Student: The target is a glycosyltransferase 2-like domain-containing protein from unclassified Kyanoviridae: MEIKVSVVIPCYEYGGKGVRYLSDMFRTISQQTLKEVEVIVTDQSVDTEIEDFCNDNIFDLNIIYFRDEEHRGDVATNMNIGMDLAKGEVVKMMFMDDYFYTKDALEKTYNALMNSDKMWLVCGTNHTRDDGRTFDTFLMPRWNDNMLRARGNNTMSGVAVISYKNKDMDVRWDPKTCMLLDIDFYYSLRTKYGDCYYLNDCLMTQRVNKDALSSTISDEVVQKEFEYCRKKHGITL

The starting design is a 72-residue minibinder: SYEKILERYDRVVRELSRKKRSLSDGEEADLKERIFQHLTRLYGLVGYSQITGDAEPLIEALEASEKFLKEN

Modelled complex:
């Protein structure tokens, strides 16, 4: 079967919530109008709970499961492994606590990107603070040259909005980043391929979660990442 | 509160999964299938509770799964 979209999901235990978060996302994938989809799970968990959930496959998805025991805690490498496994024409990046907001999200993403001359695409997103019962804070991504300045306002949003053409995609996630993982990837993509396609539909939901990685990173680590990324991308203050 | 229902859900699903993994495919296949049915129902009902705001079916399913775990 020809795969149109690969959904790439780096996973870990997420404090015991990982299976529930992933099951929410898998349910919304199973409801998509686009059916030529593979789901790539790259799992850095110590336990087997996500592996067992994937093996049960209760949503009848085309799941490719890979366990990464070598790079635990390295989110960028986890994502890069998934990028390398992807066989779809389009790759959709997801964190495990995000999910699709509309049933046509993958179809719109695939059609918009494949009918454009752009290598990469960002879509609109909303947020949930109560596990999908209500939704707020609608965001349409926009580029801002100041994202790597001292206080870095991420005007493009996070990983959940990113899709790209798989063929000849040479940009990878940088393992020296964690908090600025997405901003670094955006700058790398733009430098290599130019502007993205802006799909101005709210297709994704991002979970606002106190246990998210961004909630645990010290200010000192974040400042080091800004310094590193500015040097990498030639940004002078 | 809904947050406490979800904490209970996470605990029950984890216990069911771990029990299922500990069982043999041959001699304990019937029990593994029963666990799979509990998991399938819980995954569906957590989604139902999110969409509708009605958590009562999820609570009932959690109680049934907890009783099942105690008895098996």
């Amino acid at each position: 079967m020809e795969i149109k979209v690969s959904v790439v999901i780096p996973c870990y235990e997420y404090g015991g919530k990982g299976v529930r978060y992933l099951s929410d996302m898998f349910r919304t994938i199973s409801q998509q109008t686009l059916k030529e989809v593979e789901v790539i799970v790259t799992d850095q968990s110590v336990d087997t709970e996500i592996e067992d959930f994937c093996n049960d496959n209760i949503f009848d998805l085309n799941i490719i499961y890979f366990r990464d025991e070598e790079h635990r805690g390295d989110v960028a490498t986890n994502m890069n492994i998934g990028m390398d496994l992807a066989k779809g024409e389009v790759v959709k990046m997801m964190f495990m606590d995000d999910y699709f907001y509309t049933k046509d999200a993958l179809e719109k993403t695939y059609n918009a990107l494949m009918n454009s001359d752009k290598m990469w695409l960002v879509c609109g997103t909303n947020h949930t603070r109560d596990d999908g019962r209500t939704f707020d804070t609608f965001l349409m991504p926009r580029w801002n040259d100041n994202m790597l300045r001292a206080r870095g306002n991420n005007t493009m949003s996070g990983v959940a909005v990113i899709s790209y053409k798989n063929k000849d995609m040479d940009v990878r996630w940088d393992p020296k980043t964690c908090m600025l993982l997405d901003i670094d990837f955006y700058y790398s993509l733009r430098t290599k391929y130019g502007d993205c396609y802006y799909l101005n539909d709210c297709l994704m939901t991002q979970r606002v979660n106190k246990d998210a990685l961004s909630s645990t990173i010290s200010d000192e680590v974040v400042q080091k990442e800004f310094e590193y990324c500015r040097k990498k991308h030639g940004i002078t203050l | 509160s809904y947050e406490k229902i979800l904490e209970r859900y996470d605990r029950v699903v984890r216990e069911l999964s771990r029990k299922k993994r500990s069982l043999s495919d041959g001699e304990e296949a019937d029990l593994k299938e029963r666990i799979f049915q509990h998991l399938t129902r819980l995954y569906g009902l957590v989604g139902y509770s999110q969409i509708t705001g009605d958590a009562e079916p999820l609570i009932e399913a959690l109680e049934a799964s907890e009783k099942f775990l105690k008895e098996n």

Where do they meet?

Tutor: The binder's first two helices cover a hydrophobic patch formed by the target's Val19, Phe53 and Ile58. On one side lie the target's acidic Glu49, Asp52 and Asp56, and on the other its Arg20, Asp24, Arg27, Asp131 and Arg133. All structures and outcomes here are predictions, so experiments might disagree.

Student: I'll name binder residues as the ones changed, and target residues as their partners. The first mutant has arginine in place of Tyr2, phenylalanine for Val13, leucine for Lys20 and lysine for Arg41. Tyr2 rests on Arg133, Val13 grazes Val19, Lys20 pairs with Asp56, and Arg41 has no steady partner. Would swapping to it improve our hit?

Tutor: No, a large predicted setback, with no reliable placement on the target. Losing the lysine's salt bridge may contribute.

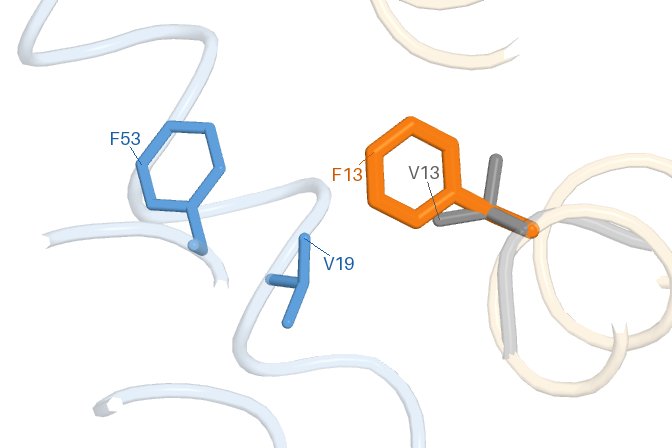
Phenylalanine (orange) in place of Val13 (gray), overlaid on the earlier pose, with target Val19 and Phe53 (blue). The close-ups each come from a single predicted structure, whose polar contacts are dashed; some don't hold up in repeat predictions, and the text doesn't count them.

Student: Leu39, in helix 2, brushes Asp56. Phenylalanine in its place: keep or toss?

Tutor: Toss; predicted binding worsens sharply. The ring only skims the target's Asp56 and Ile58, so the contacts don't explain the drop.

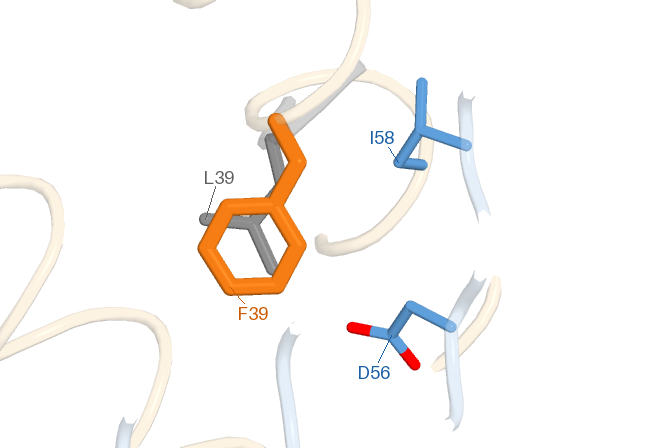
Phenylalanine in place of Leu39, with target Asp56 and Ile58.

Student: Asp10 pairs with Arg20, Phe36 lies against Asp56 and Ile58, Tyr43 covers the hydrophobic patch, and Ser49 grazes Arg133. Weaker or stronger with serine, asparagine, aspartate and tyrosine in their respective places?

Tutor: Much weaker in the prediction, with no dependable pose. Putting aspartate against a greasy patch is a plausible cause, though not isolated here.

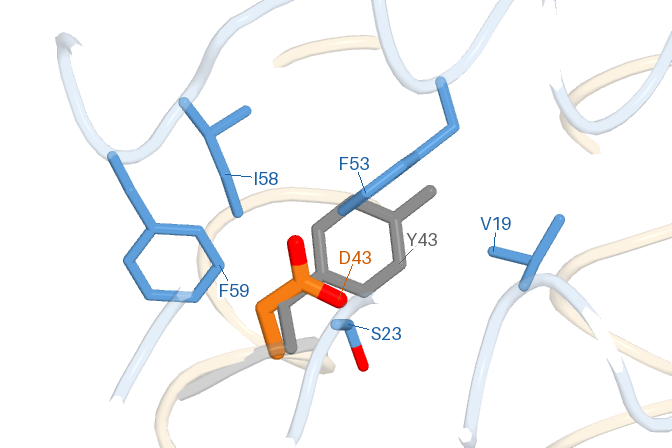
Aspartate in place of Tyr43, overlaid on the earlier pose, with target Val19, Phe53 and Ile58.

Student: Take glycine in place of Leu6, phenylalanine for Arg14, methionine for Tyr43 and tryptophan for Gln50. Leu6 touches Arg20 and Asp131, Arg14 touches Glu49, Tyr43 covers the patch, and Gln50 hydrogen-bonds to Asp24, Arg27 and the Asp131 backbone. Does affinity go up or down?

Tutor: Predicted affinity goes far down, and the placement is uncertain. Glycine may loosen helix 1, and tryptophan probably cannot reproduce glutamine's hydrogen bonds.

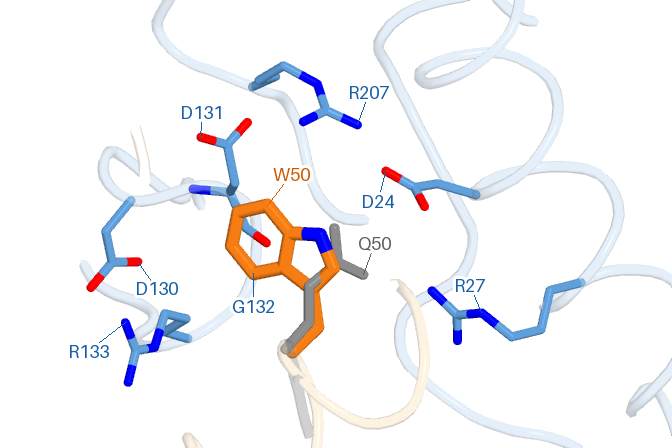
Tryptophan in place of Gln50, overlaid on the earlier pose, with target Asp24, Arg27 and Asp131.

Student: Ser17, in helix 1, just reaches Asp52. Would tyrosine in its place improve on the baseline, still our starting design?

Tutor: Yes, a predicted improvement, and it becomes the baseline. The ring lies against the target's Glu49, Asp52 and Phe53 and hydrogen-bonds to Asp56, while the binder's Tyr43 gains contact with target Ser23. Tyrosine seems to fill space serine leaves empty, suiting a boundary between aromatic and acidic surface.

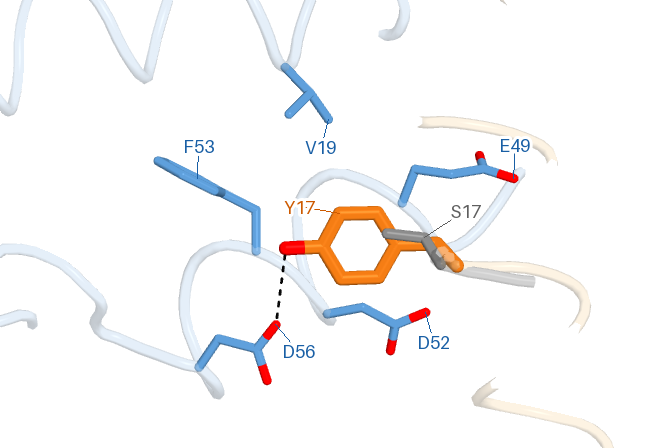
Tyrosine in place of Ser17, with target Glu49, Asp52, Phe53 and Asp56.

Student: Next is arginine in place of Tyr2, serine for Tyr17, isoleucine for Thr40 and methionine for Gln50. Thr40 rests on Ile58, and the others have the partners already described. Keep or toss?

Tutor: Toss; computed binding is far worse, without a trustworthy pose. Losing both the Tyr17 ring and the Gln50 amide may loosen separate parts of the interface.

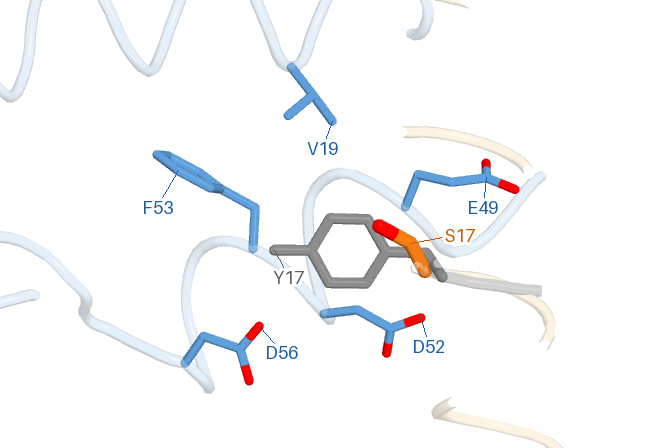
Serine in place of Tyr17, overlaid on the earlier pose, with target Glu49, Asp52, Phe53 and Asp56.

Student: Tyr17 and Tyr43 both touch Phe53, from different helices. Weaker or stronger with methionine in place of Tyr17 and serine for Tyr43?

Tutor: Far weaker, as modelled, and no clear binding arrangement emerges. Removing both rings probably leaves the hydrophobic patch poorly covered.

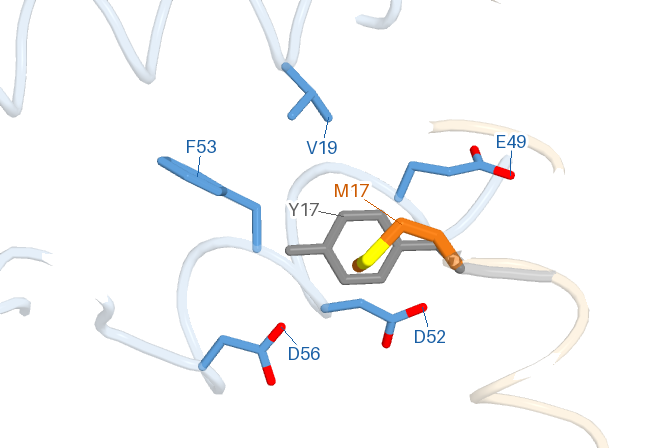
Methionine in place of Tyr17, overlaid on the earlier pose, with target Val19, Phe53 and Asp56.

Student: In this baseline Arg14 touches Glu49 and forms a salt bridge with Asp47. Does glutamate in its place, with serine for Tyr17 over Phe53, push affinity up or down?

Tutor: Steeply down, by prediction, leaving the pose unresolved. Besides the lost ring, glutamate brings negative charge to an acidic surface, which likely repels it.

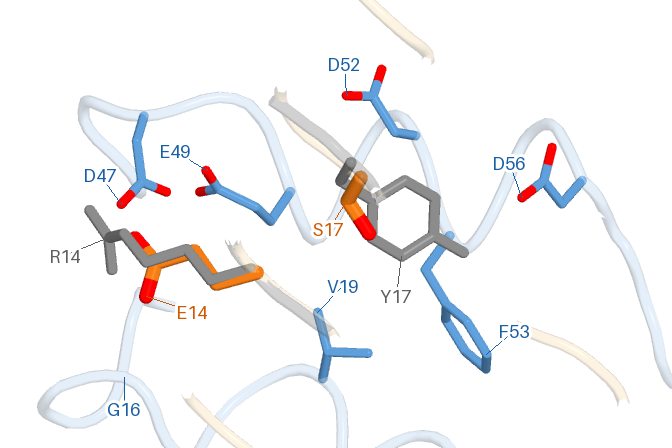
Serine in place of Tyr17 and glutamate in place of Arg14, overlaid on the earlier pose, with target Asp47, Glu49 and Phe53.

Student: Consider arginine in place of Tyr2, isoleucine for Leu6, methionine for Glu15 and serine for Tyr17. Tyr2 meets Arg133, Leu6 meets Arg20 and Asp131, Glu15 has no stable contact, and Tyr17 sits as before. Would that swap help?

Tutor: No, a major predicted setback, with no credible placement. The Tyr17 ring is missing again, and arginine beside the target's Arg133 may add repulsion.

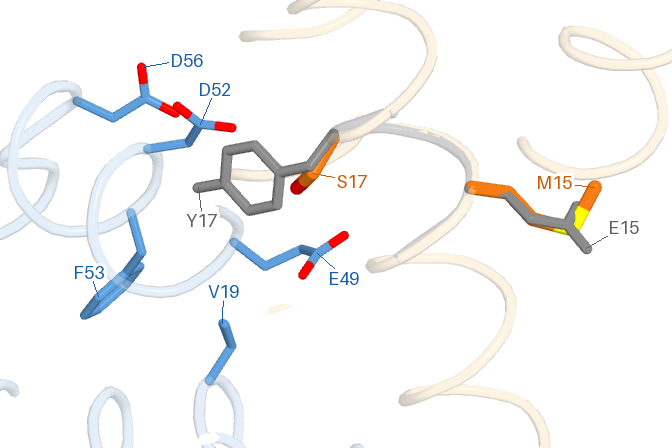
Serine in place of Tyr17 and methionine in place of Glu15, overlaid on the earlier pose, with target Glu49, Asp52 and Phe53.

Student: Arg21 hydrogen-bonds to Thr48 and pairs with Asp52, while the backbone of Gly53, in a loop, bonds to Arg133. Tyrosine in place of Arg21 and glutamate for Gly53: keep or toss?

Tutor: Toss; expected binding falls greatly, and the pose is unreliable. Tyrosine cannot form the salt bridge, and the loop may need glycine's flexibility. Either could be responsible.

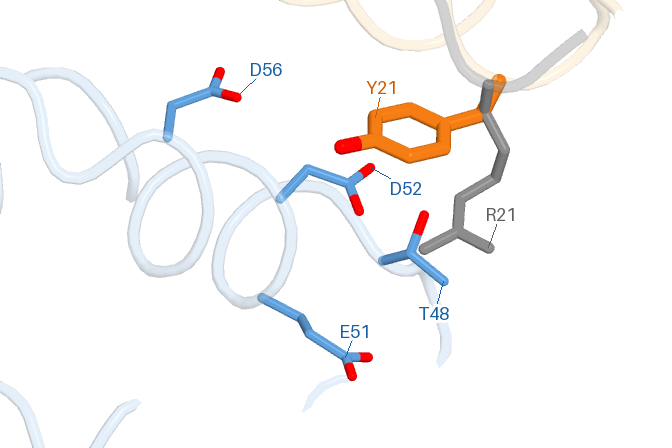
Tyrosine in place of Arg21, overlaid on the earlier pose, with target Thr48, Glu51 and Asp52.

Student: Weaker or stronger with lysine in place of Arg14, the partner of Asp47, and glutamate for Gln50, which bonds to Asp24, Arg27 and Asp131?

Tutor: Much weaker in the prediction, with no settled placement. Both changes look mild, but glutamate trades a hydrogen-bond donor for negative charge near the target's Asp24. Lysine's shorter reach might also matter.

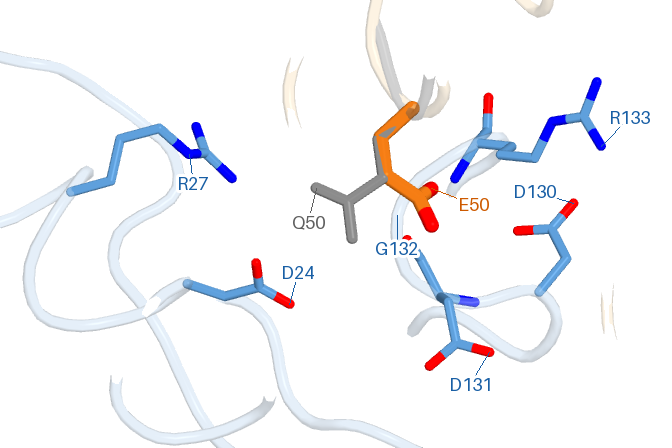
Glutamate in place of Gln50, overlaid on the earlier pose, with target Asp24, Arg27 and Asp131.

Student: I'd welcome your view on tryptophan in place of Asp10, lysine for Tyr17, histidine for Tyr43 and tyrosine for Gly53. Asp10 holds Arg20, the tyrosines share Phe53, and Gly53 bonds to Arg133. Up or down?

Tutor: Far down for computed affinity, with no convincing pose. A lost salt bridge and more polar side chains over the patch could both hurt.

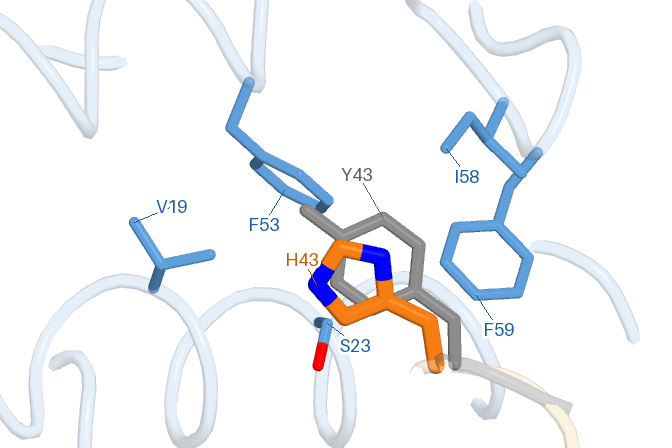
Histidine in place of Tyr43, overlaid on the earlier pose, with target Val19, Ser23, Phe53 and Ile58.

Student: In helix 2, Phe36 lies against Asp56 and Ile58, while Val46 hardly reaches Arg20 and Asp24. Would arginine in place of Phe36 and tyrosine for Val46 improve our hit?

Tutor: Yes, a predicted improvement, and both join the baseline. Tyr46 rests against the target's Arg20 and Asp24 and hydrogen-bonds to Asp24, whereas Arg36 only brushes Asp56. The binder's Val13 settles onto Val19 and its Arg21 gains a salt bridge with Glu51, though its Gln50 loses the bond to Arg27. Tyrosine's longer reach is the likelier explanation, but neither change appears alone.

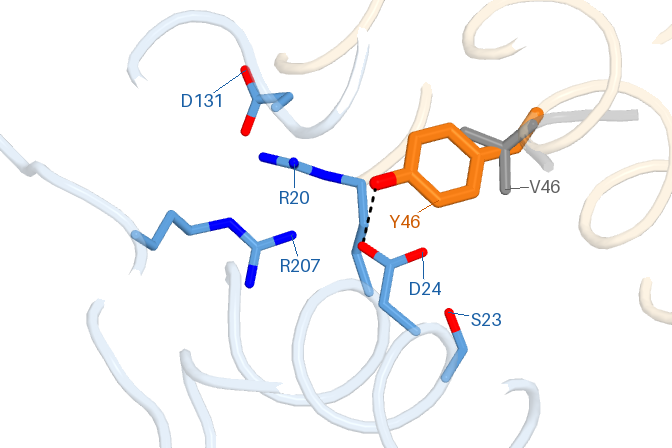
Tyrosine in place of Val46, with target Arg20, Ser23 and Asp24.

Student: Now isoleucine in place of Val13, Thr40 and Leu62, with phenylalanine for Tyr48. Val13 sits on Val19, Thr40 now only grazes Ile58, and the other two lack steady partners. Keep or toss?

Tutor: Keep; predicted binding improves, making this the baseline. Ile13 stays on the target's Val19, and Ile40 fits against its Ile58, while Phe48 and Ile62 make no lasting target contact. A snugger hydrophobic fit may explain it, though no single change can take the credit.

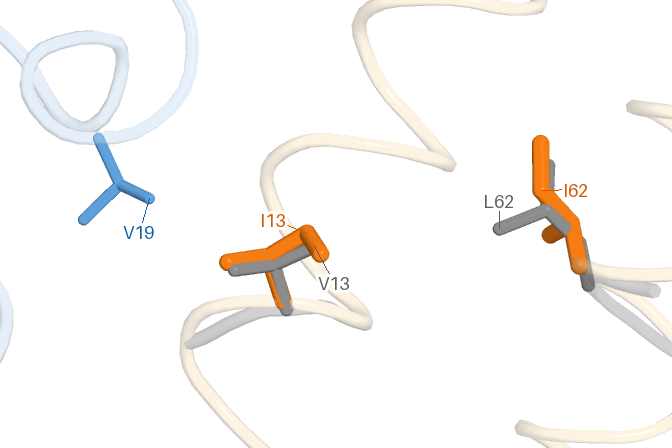
Isoleucine in place of Val13 and Leu62, with target Val19.

Student: Tyr17 still meets Glu49, Asp52, Phe53 and Asp56, and Gly44 has no regular partner. Weaker or stronger with serine in place of Tyr17 and leucine for Gly44?

Tutor: Much weaker, as predicted. Ser17 touches only the target's Glu49, and Leu44 reaches its Ile58. The binder shifts, its Arg18 losing Glu49 and its Arg21 losing the hydrogen bond to Thr48. The missing ring, leucine's added bulk or both may displace it.

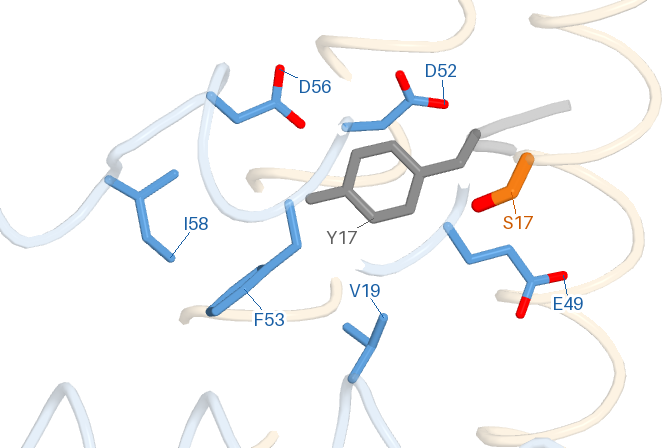
Serine in place of Tyr17, with target Glu49, Asp52, Phe53 and Asp56.

Student: Which design is best overall?

Tutor: The one carrying Ile13, Tyr17, Arg36, Ile40, Tyr46, Phe48 and Ile62. Its predicted binding is far better than the starting design's, and its interface is modelled with confidence: SYEKILERYDRVIRELYRKKRSLSDGEEADLKERIRQHLIRLYGLYGFSQITGDAEPLIEAIEASEKFLKEN

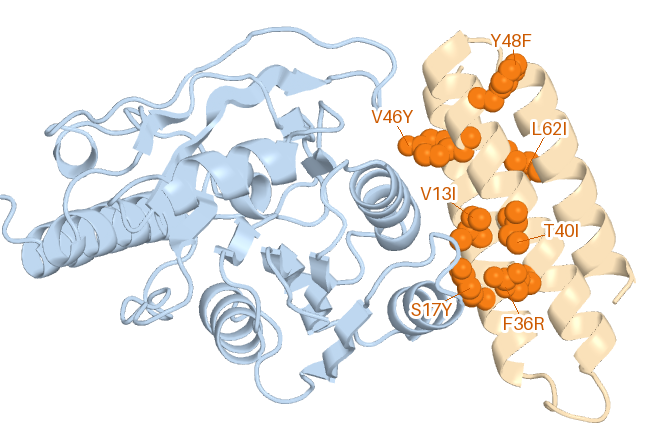
The final complex, with the target pale blue, the binder pale orange and side chains that differ from the start as orange spheres.

Student: What does this target want from a binder?

Tutor: The predictions favor tyrosine at binder position 17, the only gain traced to a single change, where ring and hydroxyl span the target's Phe53 and Asp56. They also favor Tyr43, Ile13 and Ile40 over the hydrophobic patch, and Tyr46 against the target's Arg20 and Asp24, though that evidence comes from combined changes.

Around this center, the favored binder presents positive Arg14, Arg18, Lys20 and Arg21 to the acidic stretch, and surrounds the target's Arg20 with Leu6, Tyr9 and negative Asp10. Its Gln50 offers a neutral amide to the target's Asp24 and Asp131, while its Tyr2 and Gly53 meet Arg133. The predictions argue against phenylalanine at 39 and, less directly, against small or charged replacements for the central tyrosines, lost salt bridges, and acidic side chains facing the target's own acids.